# Fitting a minibinder to nucleoid-associated protein B9S32_16085

The target, B9S32_16085 from Verrucomicrobiota: MNVMKMMKQAQELQAKAQKLQAELAAREYTAEAAGGMVKAVATGDGTLVSLKLDPSIVKEGEAEMLEDLIVTAVREAVDKGKDEAQKEMGKLTAGLGLPGF

The starting 89-residue minibinder: SVTLNTIRQKAQMIAINFKIFYALAPPEVRKFLLDFAANPDDDDYDDYDFDGDDDAKLLFRFFVNRLRKQVKQLRRLVRQFIRQLRRRR

The site is largely helical, spanning target M1 to A25, the G44 to T47 loop, and V78 to F101. The binder meets it mainly with helices 1 and 3. Every structure and outcome here is a model's prediction, not a laboratory measurement.

Substitutions are always in the binder. Each variant is built on, and compared with, the working design, meaning the best one so far.

## The faces of helices 1 and 3

Binder N5 hydrogen-bonds to the backbone of target D45 and rests against it, while I20 touches target L13. True or false: N5S with I20V binds about as well as the start?

False; predicted binding is worse. S5 keeps the hydrogen bond but loses the packing, and V20 touches target L13 and L96. The shorter side chains may fill the interface less well.

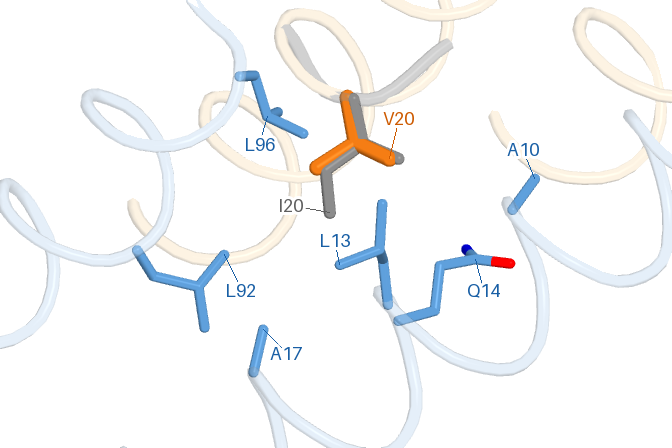
I20V near target L13 and L96, with the old side chain gray, the new one orange and target residues blue. Throughout, dashed lines are the polar contacts of just the one model drawn; the text counts only contacts that most of the models share.

Binder L58 lies against target V3 and M7, and L59 against V3 and M6. Is L58V with L59Y bad news?

Yes, modelled binding suffers. Both keep their partners, and Y59 adds target M7. Contacts don't explain the loss, though a hydroxyl may suit this greasy patch poorly.

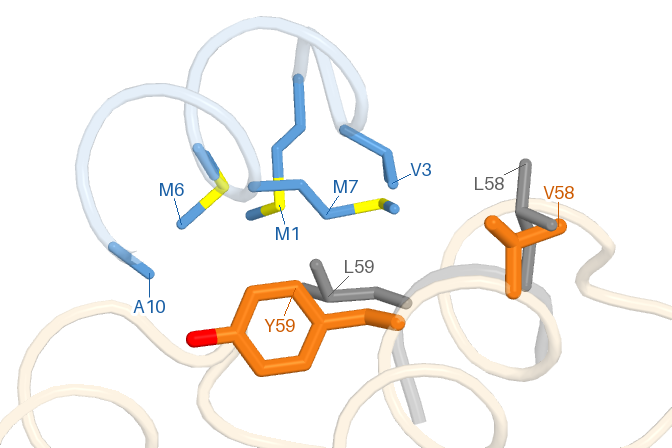
L58V and L59Y beside target V3, M6 and M7.

Binder K19 touches target T93 and F101, hydrogen-bonding to the latter's backbone, and A23 meets target L96 and L98. Does K19I with A23F leave binding unchanged?

No, predicted binding falls sharply. I19 retains only the F101 packing, F23 only L98, and binder Y22 loses target F101. The missing hydrogen bond or crowding at 23 could be responsible.

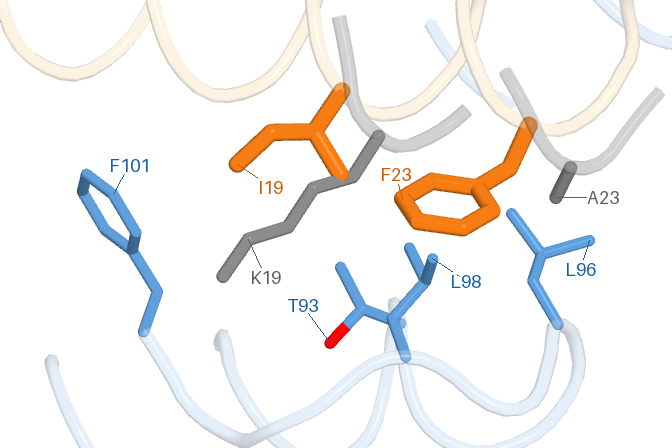
K19I and A23F among target T93, L96, L98 and F101.

Binder Q12 grazes target Q21, A85, Q86 and M89, and A56 grazes target M1. Q12Y with A56W binds about equally: true or false?

False; it is predicted to bind far worse. Y12 stays marginal, while W56 presses on target V3 and M6. Binder Q9, P26 and L58 each lose a contact, suggesting that the added bulk displaces neighbours.

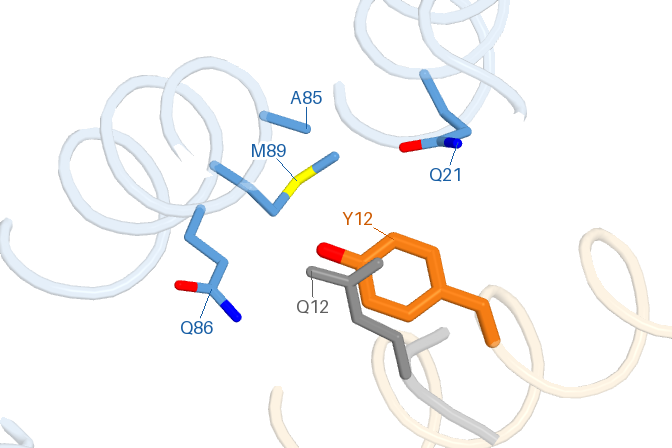
Q12Y near target Q21, A85, Q86 and M89.

## Around target M7 and beyond

Binder F32, in helix 2, has no steady partner, while L58 touches target V3 and M7. Does F32H with L58M hurt?

No, the computed effect is about neutral. H32 also lacks steady contact, and M58 keeps both partners, plausibly because methionine is flexible and hydrophobic. The start remains the working design.

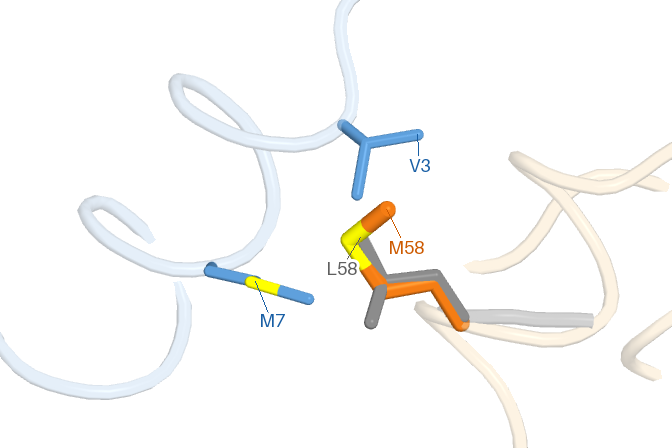
L58M beside target V3 and M7.

Binder I16 rests on target M89 and T93, and L58 on target V3 and M7. Is binding unchanged by I16T with L58M?

Yes, the prediction is about the same, and neither is kept. M58 again holds its partners, while T16 retains only M89. Threonine branches at the beta carbon like isoleucine, which may preserve the fit.

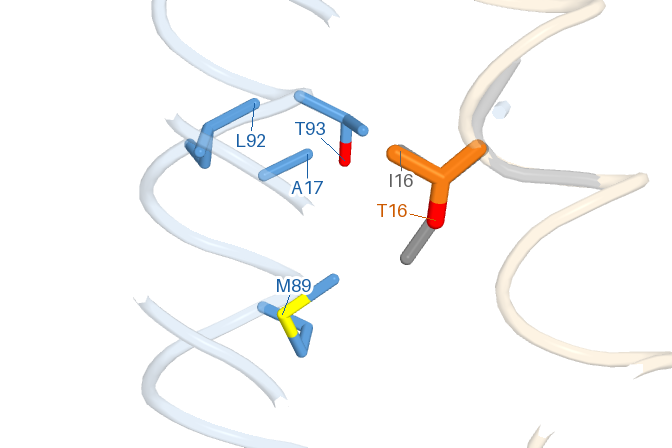
I16T near target M89 and T93.

Binder F63 only brushes target A10, and L58 has its V3 and M7 contacts. True or false: L58N with F63L matches the working design?

False; modelled binding is worse. L63 reaches target M6 and M7, but N58 has no steady partner, and binder D55 and F62 each lose a contact. Polar asparagine probably replaces leucine poorly here.

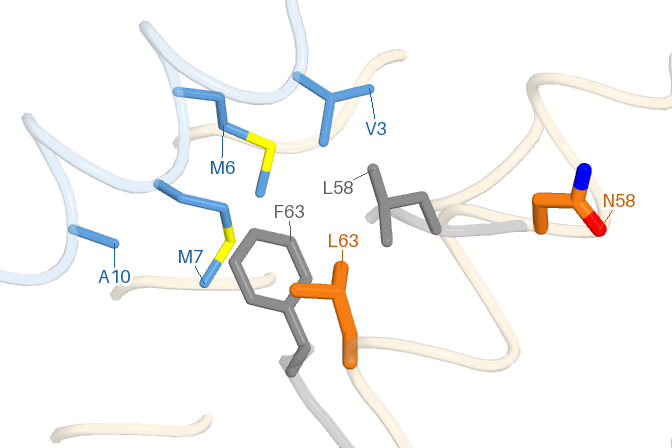
L58N and F63L near target V3, M6, M7 and A10.

Binder Q9 makes a backbone hydrogen bond with target Q21, and R66 skims target Q11 and Q14. Is Q9T with R66E harmful?

No, predicted binding is about level, and the working design stands. T9 trades the bond for packing against target Q21, and E66 still skims Q14. The charge reversal may be too peripheral to matter.

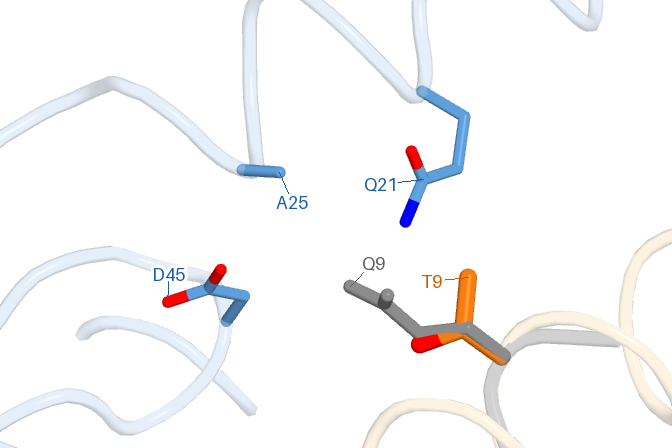
Q9T near target Q21, A25 and D45.

Binder F21 contacts target A10 and Q14, and F62 contacts target M7 and Q11. Does F21Q with F62Y leave binding where it was?

Yes, roughly, in the model; neither is carried forward. The new glutamine hydrogen-bonds to target Q14, and Y62 keeps its packing while bonding to Q11. These bonds may merely offset lost aromatic packing at 21.

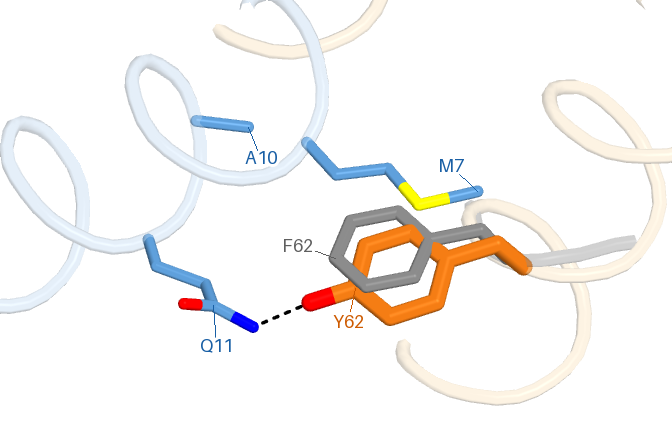
F62Y beside target M7, A10 and Q11.

## Near target Q21, K82 and M89

Binder Q12 lies loosely by target Q21, A85, Q86 and M89, while L59 touches target V3 and M6. Q12L with L59F binds about equally: true or false?

False; predicted binding is better, and this becomes the working design. L12 settles on target A85 and M89, and F59 touches V3 and M7. Binder R8 gains target K82, and M13 gains M89. Leucine plausibly suits this nonpolar patch, though the pair shares the credit.

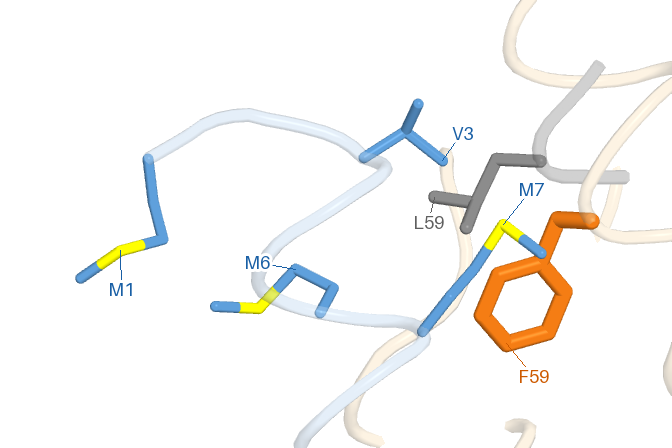
L59F beside target V3, M6 and M7.

Binder Q9 has its backbone bond with target Q21 and now touches D45, while M13 contacts target A17, Q18, Q21 and M89. Is Q9L with M13L bad news?

Yes, computed binding weakens. L9 packs against target Q21, A25 and D45 without the bond, and L13 loses Q21. Since the earlier T9 variant tolerated losing that bond, leucine's shape at either position may matter more.

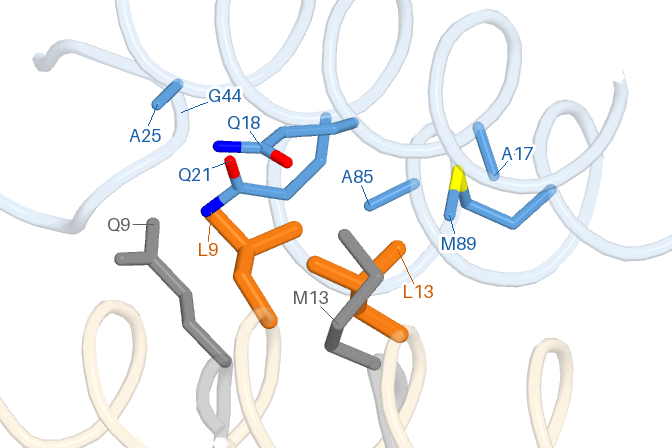
Q9L and M13L near target A17, Q18, Q21, A25 and M89.

Binder R8 leans on target K82, and the loop residue N39 has no steady partner. Is binding unaffected by R8F with N39D?

No, predicted binding goes down. F8 touches target K82 and Q86, and D39 still has no partner. Binder N5 loses its bond to target D45 and Q9 its packing there, so the ring may disturb the fit against that loop.

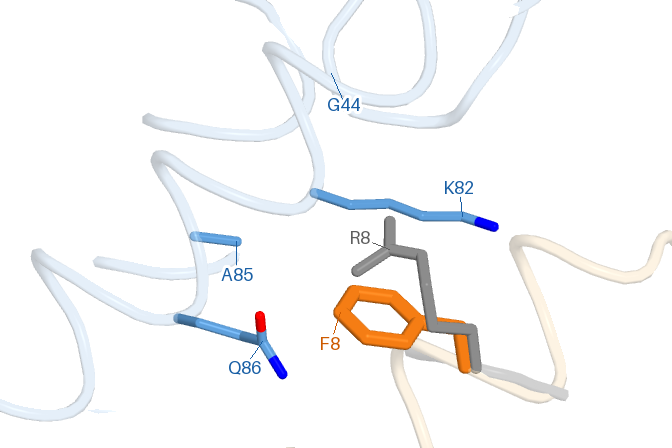
R8F near target K82 and Q86.

## From target V3 to T93

Binder T6 makes no steady contact, and L58 now touches only target M7. True or false: T6E with L58E binds about as well?

False; modelled binding is far worse. E6 finds no partner, E58 lies against target V3 and M7, and binder L24 and F63 lose contacts. Placing a charge against hydrophobic side chains is the likely cost.

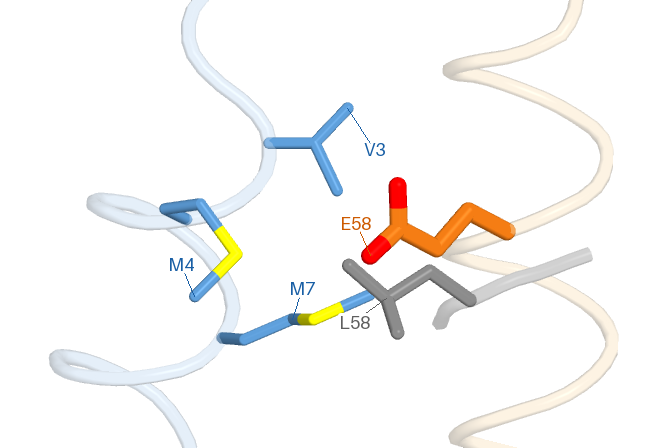
L58E beside target V3, M4 and M7.

Binder I16 sits on target M89 and T93, and A23 began against target L96 and L98. Does I16L with A23L spell trouble?

Yes, predicted binding drops steeply. The model cannot place this binder reliably, so there are no contacts to interpret. Both variants enlarging A23 fare badly, hinting at limited room, but neither isolates that substitution.

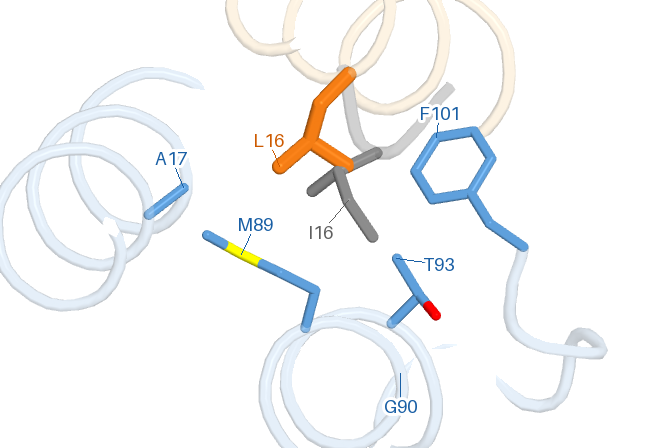
I16L near target M89, T93 and F101.

Binder N17 now only grazes target Q14, and F59 touches target V3 and M7. Does N17L with F59L leave binding unchanged?

No, predicted binding goes up, and this becomes the working design. L17 packs against target Q14, probably along its nonpolar stem, and L59 returns to V3 and M6. Binder T3 gains a bond to the backbone of target D45 as N5 loses its own, and both touch G46.

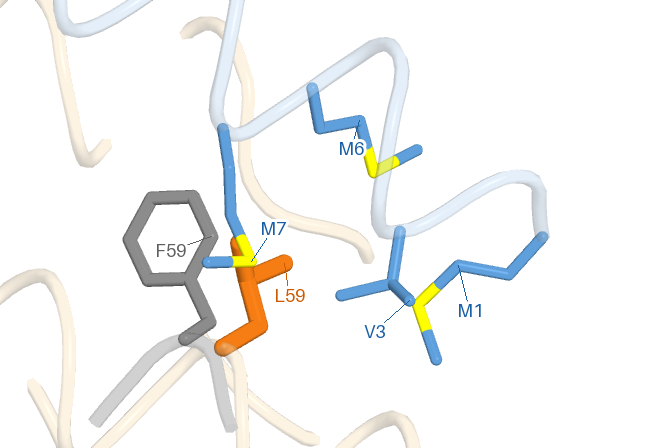
F59L beside target V3, M6 and M7.

Binder L12 rests on target A85 and M89, and D53 brushes target M1. L12I with D53Y binds about equally: true or false?

False; computed binding is worse. I12 keeps only M89, Y53 has no steady partner, and binder M13 loses target M89. Isoleucine's earlier branch may keep it from reaching A85.

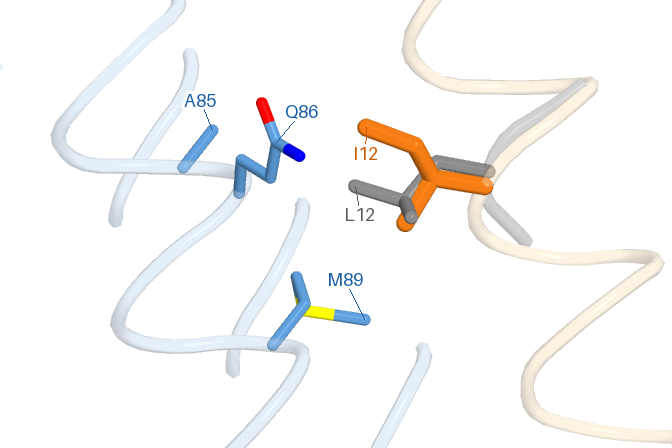
L12I near target A85, Q86 and M89.

## The whole interface

The best design overall carries Q12L and N17L, with position 59 back to leucine. It is predicted to bind better than the start, with a confidently modelled interface.

Its sequence: SVTLNTIRQKALMIAILFKIFYALAPPEVRKFLLDFAANPDDDDYDDYDFDGDDDAKLLFRFFVNRLRKQVKQLRRLVRQFIRQLRRRR

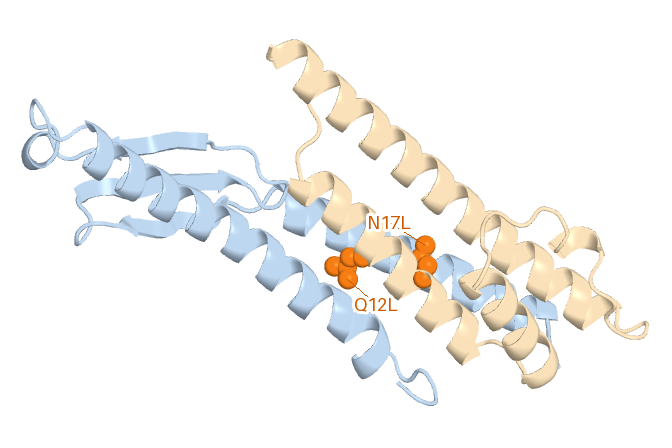
The final complex, with the target pale blue, the binder pale orange and side chains that differ from the start as orange spheres.

The predictions favor a largely hydrophobic helix 1: leucine at 12 against target A85 and M89, methionine at 13, isoleucine or threonine at 16, leucine at 17 against target Q14, and isoleucine at 20 against target L13. They also favor retaining K19 and a small A23 by the target's C-terminal tail, and binder T3, N5 and Q9 for backbone hydrogen bonds with the target loop around D45.

On helix 3, they favor leucine or methionine at 58, leucine or possibly phenylalanine at 59, and an aromatic ring at 62, together covering target V3, M6, M7 and Q11.

They argue against polar or charged residues at 58, larger side chains at 23, and bulky rings at 8, 12 or 56. Because substitutions come in pairs, these preferences for individual positions remain inferences.